The starting design is a 77-residue minibinder that lays its sheet and adjoining loops against a bacterial DNA-binding transcriptional regulator of the LysR family. All structures and outcomes here are predictions, with no affinity measurements behind them.

Target: MLFDLTDLRLFVATAELGNLTRAAERQHLSLAAASARIKALETQAGLQLLQREARGVRLLPPGEAFLHHARLVLHQTEQLRADLLEYGGGLRGHLRVFANTTAVTDFLPEILPAFLAHNPRINVDLQEKPNAQIPRGVLDGRADIGIVAGRVDTLGLEAIHFSTDRLVLVTSRKHRFAKRRRISFAETLDEDAIGMQQGSTLQAFLAQITDNLGKRQKLRIQLGSFDAMCRMIGSGVGIGVVPESAARRNQESMQLALIDLSDAWCVRERYLLVRDRAALPIYAQALVETLCRHYAGQLAEPA

Starting binder: SRNRFEGIIEVEKRRDFYIVYFRFGGRYYKLIYYPDDNKALLYYLDSRGRYRFVYPSNPDFRRIARRAVRELRRYLQ

Computed backbone of the complex, before any changes:
Amino acid sequence: MLFDLTDLRLFVATAELGNLTRAAERQHLSLAAASARIKALETQAGLQLLQREARGVRLLPPGEAFLHHARLVLHQTEQLRADLLEYGGGLRGHLRVFANTTAVTDFLPEILPAFLAHNPRINVDLQEKPNAQIPRGVLDGRADIGIVAGRVDTLGLEAIHFSTDRLVLVTSRKHRFAKRRRISFAETLDEDAIGMQQGSTLQAFLAQITDNLGKRQKLRIQLGSFDAMCRMIGSGVGIGVVPESAARRNQESMQLALIDLSDAWCVRERYLLVRDRAALPIYAQALVETLCRHYAGQLAEPA
Amino acid sequence: SRNRFEGIIEVEKRRDFYIVYFRFGGRYYKLIYYPDDNKALLYYLDSRGRYRFVYPSNPDFRRIARRAVRELRRYLQ
Repeated sequence: MLFDLTDLRLFVATAELGNLTRAAERQHLSLAAASARIKALETQAGLQLLQREARGVRLLPPGEAFLHHARLVLHQTEQLRADLLEYGGGLRGHLRVFANTTAVTDFLPEILPAFLAHNPRINVDLQEKPNAQIPRGVLDGRADIGIVAGRVDTLGLEAIHFSTDRLVLVTSRKHRFAKRRRISFAETLDEDAIGMQQGSTLQAFLAQITDNLGKRQKLRIQLGSFDAMCRMIGSGVGIGVVPESAARRNQESMQLALIDLSDAWCVRERYLLVRDRAALPIYAQALVETLCRHYAGQLAEPA
Repeated sequence: SRNRFEGIIEVEKRRDFYIVYFRFGGRYYKLIYYPDDNKALLYYLDSRGRYRFVYPSNPDFRRIARRAVRELRRYLQ
């Protein structure tokens, strides 16, 4: 079967756009040339790959198989170019990451700045995707690395369980809950609360939990960072739910009490999804290692 | 006893870390060890054949990971 990379790019664009005319435009081909290339692929395969319909095109099962492999071949050509560029020393790596809303808004902004600063020749294309869609994106070669939380179907991908954080209740040390070892989130809802700003993944999740209970948090203020939340909590304005790591960073300086949440959802297990960690480009392996190392447990005594 | 190191099964060296498979207290473990930071990720193999994460806050983490690192150092001599 004879085809070139233009054929593969055209087929992928046709499948993603559902429209051969638009795909041809994106590939800088006339519609006639694009149609001829698709027809030639189908003729050589001895199989119909696309179904023409009144409102565009649809993939047939052989076309779905073709799309899957076309994406992987195109990804491999990008990997080849990236690997050769690393030997030249003057070019940029491109790393495609799909991550859920919590990762994009909460912990990646805390970790990525140092990674990018130490790797000035790496560009990261970070796209927020629904948690359940990320494994397919990695499997299909649309992303190099997926970041998911909780239970997902990994689709046979290599999954690296890397996160060690969980959510805790934080109060001032004088609050009536301060001596509690454990508490349910529901028990906290009559207290004045400090929250993350509107649009944060955590605040939206807590709002959904409280709505399912037929209640609302008594939000006194909503803030743009966990450190700001901790400062407000330490001053006695209210209580809040934050990641344990943020709470511990601020615990002594802001006089905080940390109380375990009994709710099952407070454990935040996160996974990196990759097709094959050993086959990742060096710069993609560097990001995987940065995330894993960030959450790895210290074995030495603190200084 | 179940606090007993029972042997290294396999060690894989990577550029900046080791992967150590070992048996401790009747369970199979996997350790990812970063020697430059003296940090580790620890997993145990559950009854369904899946590796489960041992959180660093778990007292078992430090106990088991520190022992495995000591044994790794002896293995590498």

Binder Asn38 and Ala40 pair backbone to backbone with Leu299 and Gly297 in the target's tail, while Phe61, Ala65 and Arg66 of the binder's helix gather around Leu299. Elsewhere, binder Tyr43 and Phe53 meet target His161. Throughout, residues numbered above 77 are the target's and the others are the binder's.

## Variant 1: positions 41 and 53

The swaps p.Leu41Ser + p.Phe53Tyr make a better predicted binder than the start. On strand 4, Leu41 rests against target Cys292 and Ala296, whereas the smaller serine only grazes Ala296. On strand 5, Tyr53 keeps the old ring's contact with target His161, and binder Tyr43 moves its hydrogen bond from that histidine's backbone to its side chain. These changes do not clearly explain the gain. This variant becomes the parent, on which further swaps are made.

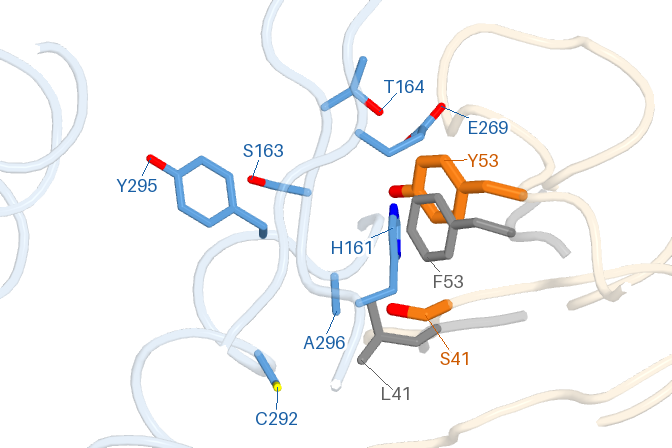
Swaps p.Leu41Ser + p.Phe53Tyr, with old side chains gray, new ones orange, and target residues including His161, Cys292 and Ala296 blue. Dashes in these pictures mark polar contacts in a single prediction; the text goes by what most predictions agree on, which may be fewer bonds.

## Variant 2: positions 16 and 65

With p.Asp16Arg + p.Ala65Leu, the design is a much poorer predicted binder than the parent. Loop residue Asp16 originally brushes target Arg293, and helix residue Ala65 sits against Leu299. The variant cannot be placed reliably on the target, so there are no new contacts to interpret, and both swaps are dropped.

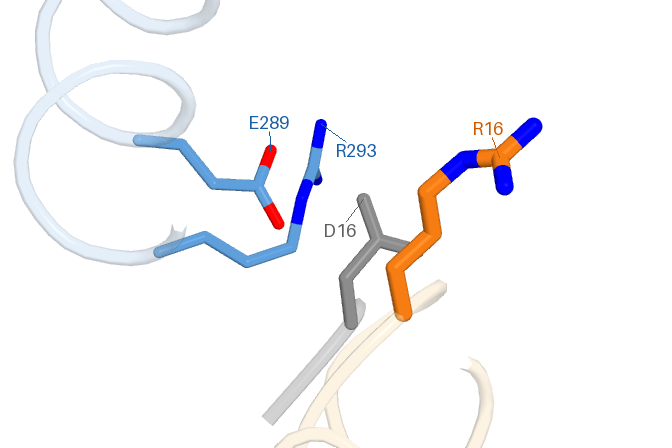
The p.Asp16Arg swap beside target Glu289 and Arg293.

## Variant 3: positions 39 and 40

Changing strand 4 by p.Lys39Arg + p.Ala40Val gives a far poorer predicted binder, and the parent stays. In the parent, Lys39 hydrogen-bonds to the backbone of target Arg293 and His294, while Ala40 pairs with Gly297 and touches Leu299. No dependable arrangement emerges afterward. Branched valine may crowd the paired backbones, though its effect cannot be separated from the arginine's.

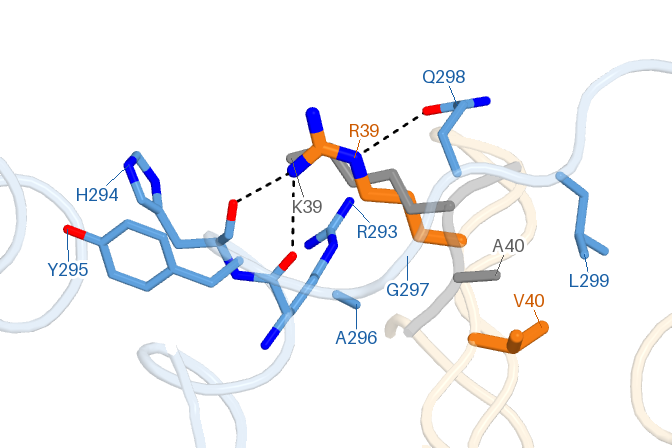
Swaps p.Lys39Arg + p.Ala40Val along target Arg293 through Leu299.

## Variant 4: positions 16 and 34

The variant p.Asp16Lys + p.Tyr34Phe is a better predicted binder and becomes the parent. Where Asp16 only skims target Arg293, Lys16 lies against Glu289, placing a positive charge near an acid. On strand 3, Phe34 keeps the tyrosine's contacts with target Cys292, Arg293 and Ala296, without a hydroxyl to accommodate. Either swap, or both, could contribute.

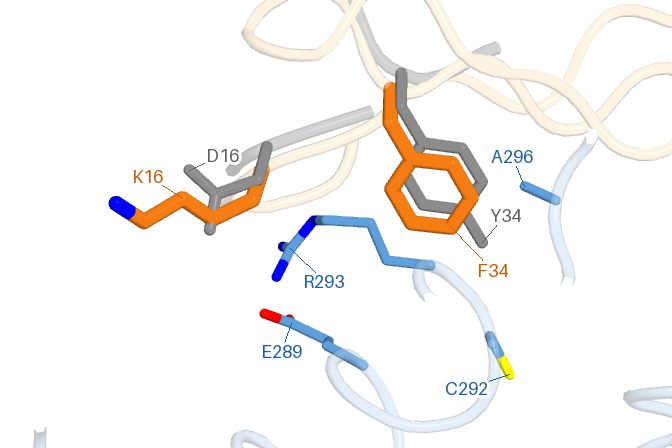
Swaps p.Asp16Lys + p.Tyr34Phe with target Glu289, Cys292, Arg293 and Ala296.

## Variant 5: position 14

A single loop swap, p.Arg14Phe, yields a much better predicted binder and is carried forward. Arg14 has no lasting partner, but Phe14 settles against target Ile160 and Arg277. An uncharged ring plausibly suits this aliphatic and cationic patch, where arginine would face repulsion. Nearby, binder Glu12 gains a salt bridge to Arg277 and Phe17 gains contact with Val288 and Cys292, although Lys39 releases its hydrogen bonds to the target backbone.

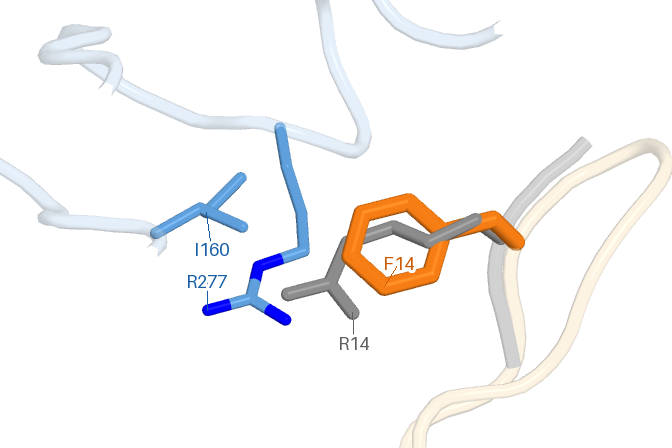
The p.Arg14Phe swap near target Ile160 and Arg277, with the old binder overlaid on the new pose.

## Variant 6: positions 41 and 52

Introducing p.Ser41Trp + p.Arg52Glu produces a much poorer predicted binder, so neither swap is kept. Unlike the lightly engaged serine, Trp41 presses against target His161 through Ser163, Tyr295 and Ala296. On strand 5, Glu52 loses the arginine's contact with Val267. The binder shifts, separating Glu12 and Phe14 from the Arg277 patch. The bulky indole may act as a wedge, gaining local contacts at the expense of distant ones.

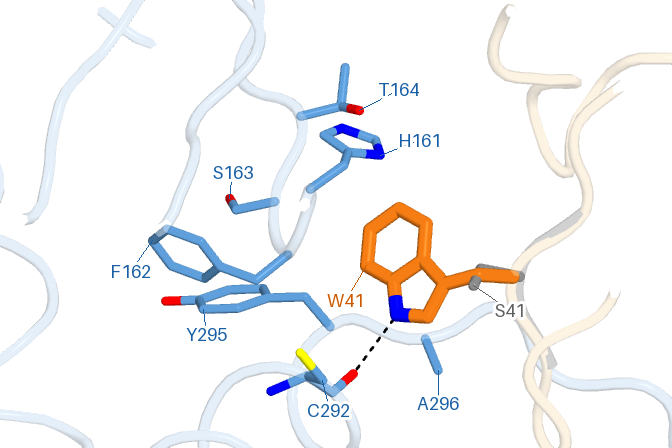
The p.Ser41Trp swap near target His161, Phe162, Tyr295 and Ala296, with the old binder overlaid on the new pose.

## Variant 7: positions 17 and 43

The pair p.Phe17Tyr + p.Tyr43Lys makes a far poorer predicted binder and is set aside. In the loop, Tyr17 leaves target Val288 and Cys292 and hydrogen-bonds to Arg277, which loses Glu12 and Phe14 as the binder moves. Lys43 finds no stable partner, whereas Tyr43 covers target His161, Ser163 and Thr164 and bonds to the Phe162 backbone. Both sites probably contribute.

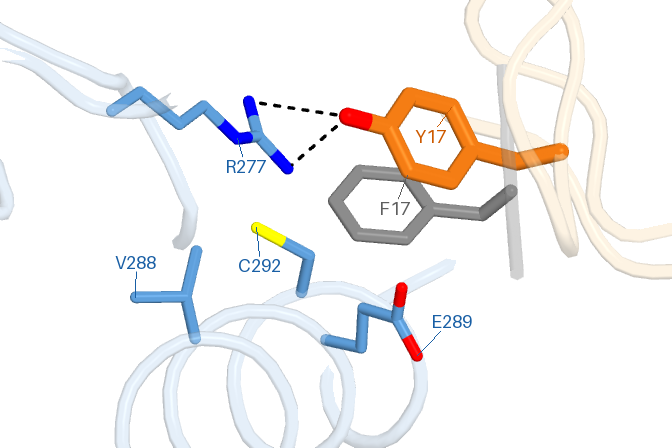
The p.Phe17Tyr swap among target Arg277, Val288, Glu289 and Cys292.

## Variant 8: position 34

Restoring the original residue through p.Phe34Tyr gives a much poorer predicted binder, so Phe34 stays. The ring still meets target Cys292, Arg293 and Ala296, but the binder repositions, and Glu12 and Phe14 lose their partners. This isolates the hydroxyl as costly in the present parent, perhaps because it is poorly accommodated against a largely nonpolar stretch of helix.

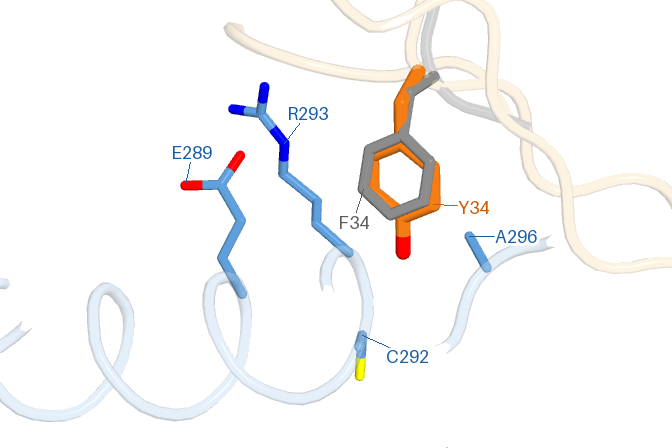
The p.Phe34Tyr swap facing target Cys292, Arg293 and Ala296.

## Variant 9: position 55

With p.Tyr55Pro, the design is a far poorer predicted binder, and the parent stands. In the parent, this loop tyrosine hydrogen-bonds to target Glu244 and leans on Arg248. Proline holds neither, and the shifted binder also lets go of the Arg277 patch. Lost reach, lost hydrogen bonding and a constrained backbone are all plausible causes.

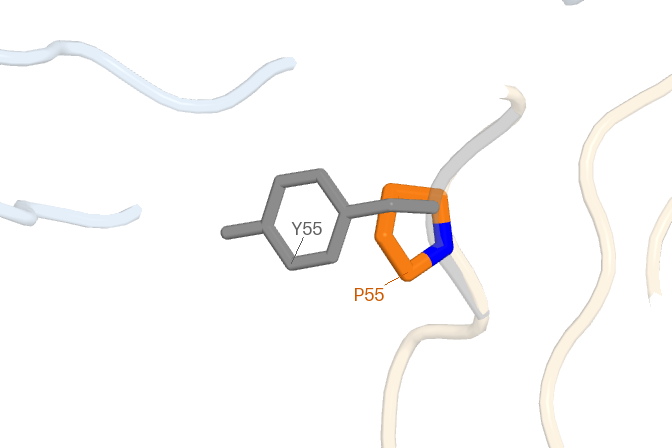
The p.Tyr55Pro swap, with the old binder overlaid on the new pose and no target residue near enough to draw.

## Variant 10: position 16

The swap p.Lys16Arg gives a comparable predicted binder, and the parent keeps lysine. Both side chains lie against target Glu289, although with arginine, binder Phe17 slips off Val288. Either long cation appears acceptable. That casts suspicion on p.Ala65Leu in variant 2, though the parent there is different.

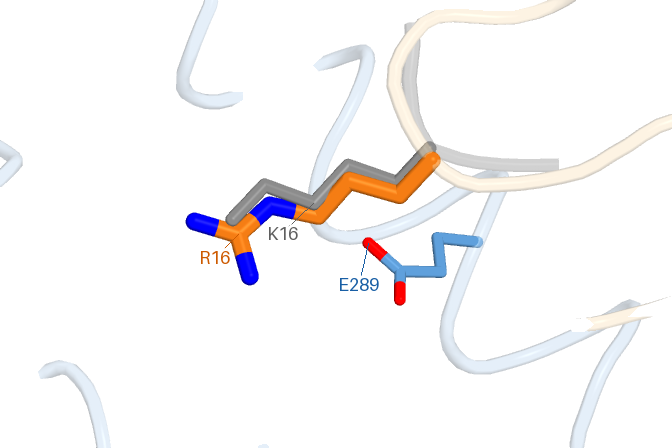
The p.Lys16Arg swap beside target Glu289.

## Variant 11: position 37

As a predicted binder, p.Asp37Ser is about equal to the parent and is not adopted. The loop's salt bridge to target Arg293 becomes a hydrogen bond, and its backbone bond to Gln298 persists. Binder Asp36 takes over the salt bridge, which probably compensates for the missing charge.

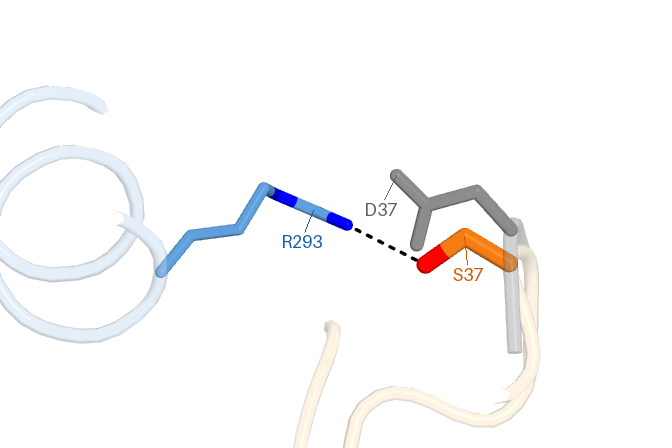
The p.Asp37Ser swap beside target Arg293.

## Variant 12: positions 38 and 65

Combining p.Asn38Trp + p.Ala65Phe makes a poorer predicted binder, leaving the parent in place. Trp38 preserves the backbone pairing with target Leu299 and extends along Ala300 to Pro302, while Phe65 still touches Leu299. However, binder Tyr33 loses Leu299, Phe17 loses Val288, and Tyr43 loses its bond to Phe162. Added bulk around the tail may disturb the fit elsewhere.

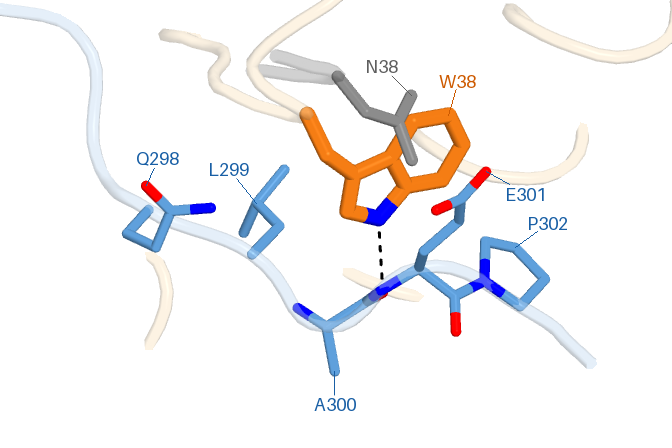
The p.Asn38Trp swap along target Gln298 through Pro302.

## Variant 13: positions 40 and 66

The variant p.Ala40Ser + p.Arg66Val is a much poorer predicted binder and is discarded. In the parent, Ala40 adjoins target Gly297 and Leu299, and Arg66 reaches from the helix to Glu301. No trustworthy placement is found afterward. Together with variant 3, this suggests that position 40 is sensitive, but neither variant tests it alone.

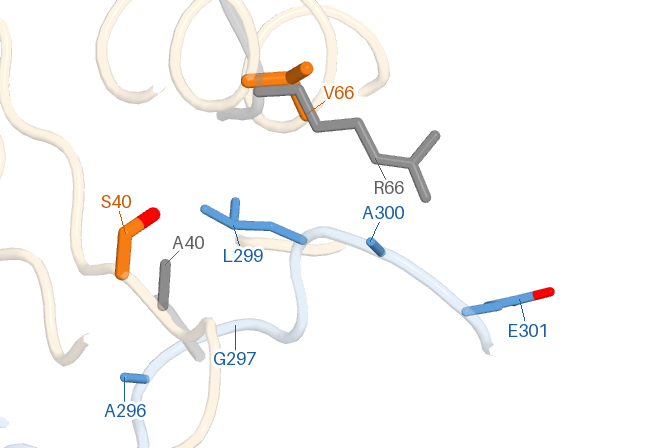
Swaps p.Ala40Ser + p.Arg66Val with target Gly297, Leu299 and Glu301.

## Variant 14: positions 30 and 55

From p.Lys30Tyr + p.Tyr55Trp comes a poorer predicted binder, and the parent is retained. On strand 3, Tyr30 keeps the lysine's hydrogen bond to the backbone of target His161 but loses the one to its side chain. Trp55 spreads over target Glu244, Ser245 and Arg248 without the tyrosine's bond to Glu244. Extra aromatic surface apparently does not repay the lost polar interactions.

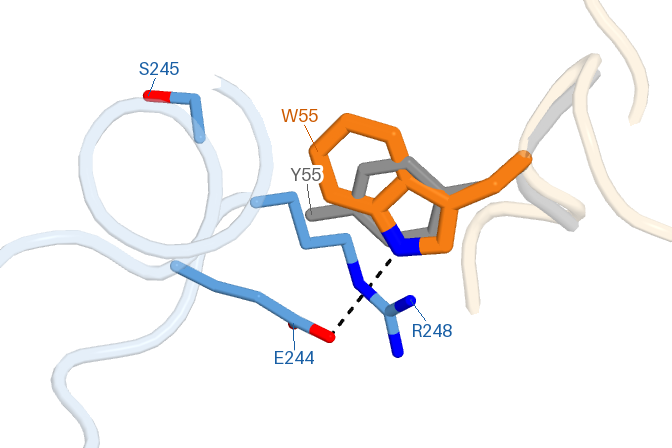
The p.Tyr55Trp swap facing target Glu244, Ser245 and Arg248.

## Variant 15: positions 51 and 55

The swaps p.Tyr51Gly + p.Tyr55Arg result in a far poorer predicted binder and are not kept. Gly51 gives up the ring contact with target His161 and a backbone bond to Glu269, and its flexibility may loosen strand 5. Arg55 loses the hydrogen bond to Glu244 and approaches target Arg248, where like charges probably repel.

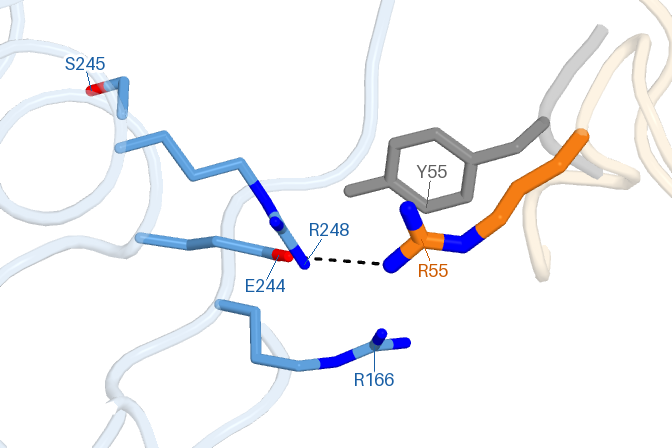
The p.Tyr55Arg swap among target Arg166, Glu244, Ser245 and Arg248.

## Variant 16: positions 34 and 61

Carrying p.Phe34Trp + p.Phe61Leu, the design is a much poorer predicted binder, so the parent remains. Trp34 meets the same target residues as phenylalanine, while Leu61 in the helix loses the ring's hold on Gly297 and Leu299. The binder shifts, and Glu12 and Phe14 leave their patch. Excess bulk at 34, insufficient reach at 61, or both may be responsible.

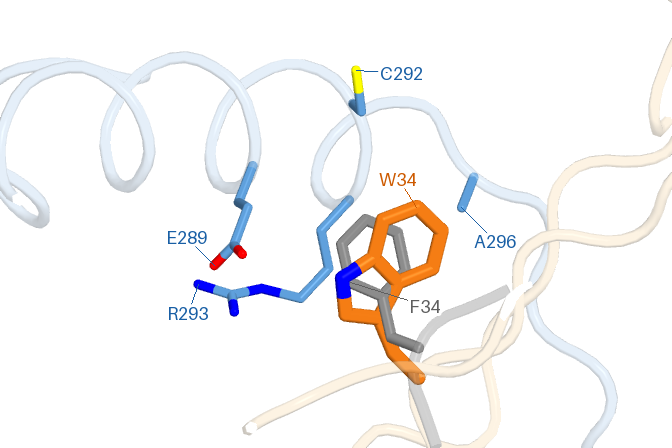
The p.Phe34Trp swap against target Cys292, Arg293 and Ala296.

## Variant 17: position 34

On its own, p.Phe34Arg makes a far poorer predicted binder and is rejected. It removes the ring lying on target Cys292, Arg293 and Ala296, and the complex no longer has a reliable geometry. A flexible cation is presumably ill suited to nonpolar contact beside another arginine.

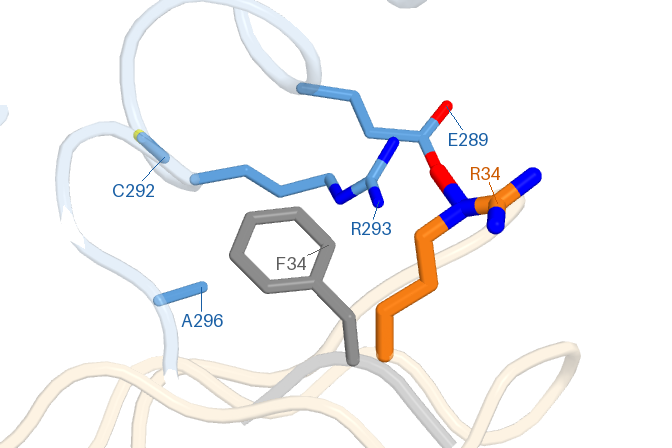
The p.Phe34Arg swap with target Glu289, Cys292, Arg293 and Ala296.

## What the target favors

The best design is variant 5, a much better predicted binder than the start, carrying p.Arg14Phe + p.Asp16Lys + p.Tyr34Phe + p.Leu41Ser + p.Phe53Tyr.

Final binder: SRNRFEGIIEVEKFRKFYIVYFRFGGRYYKLIYFPDDNKASLYYLDSRGRYRYVYPSNPDFRRIARRAVRELRRYLQ

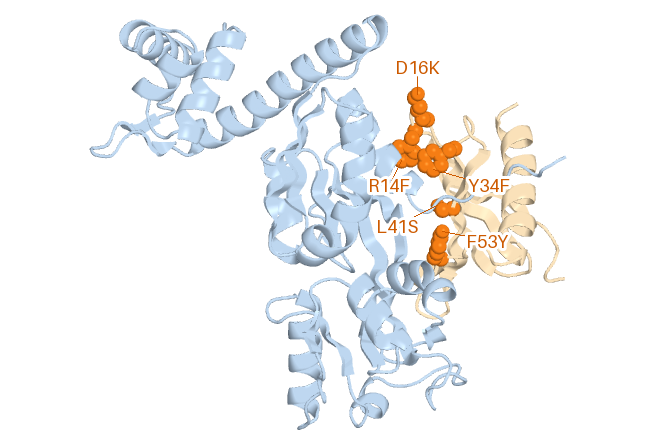
The whole final complex, with the target pale blue, the binder pale orange, and side chains that differ from the start as orange spheres.

Single swaps give the firmest guidance. The predictions favor phenylalanine at binder position 14, against target Ile160 and Arg277, and at 34, against Cys292, Arg293 and Ala296. Tyrosine at 55, bonded to Glu244, is preferred to proline. Position 16 accepts lysine or arginine beside Glu289, and 37 accepts aspartate or serine beside Arg293.

Paired swaps suggest, less certainly, keeping small residues at 40, 41 and 65, Phe61 against the target's tail, and the backbone pairing of Asn38 and Ala40. They also support Phe17 on the target helix, with Lys30, Tyr43 and Tyr51 around His161. The predictions disfavor a hydroxyl or positive charge at 34, added bulk around the tail, and any local gain in contact that pulls Glu12 and Phe14 away from Arg277.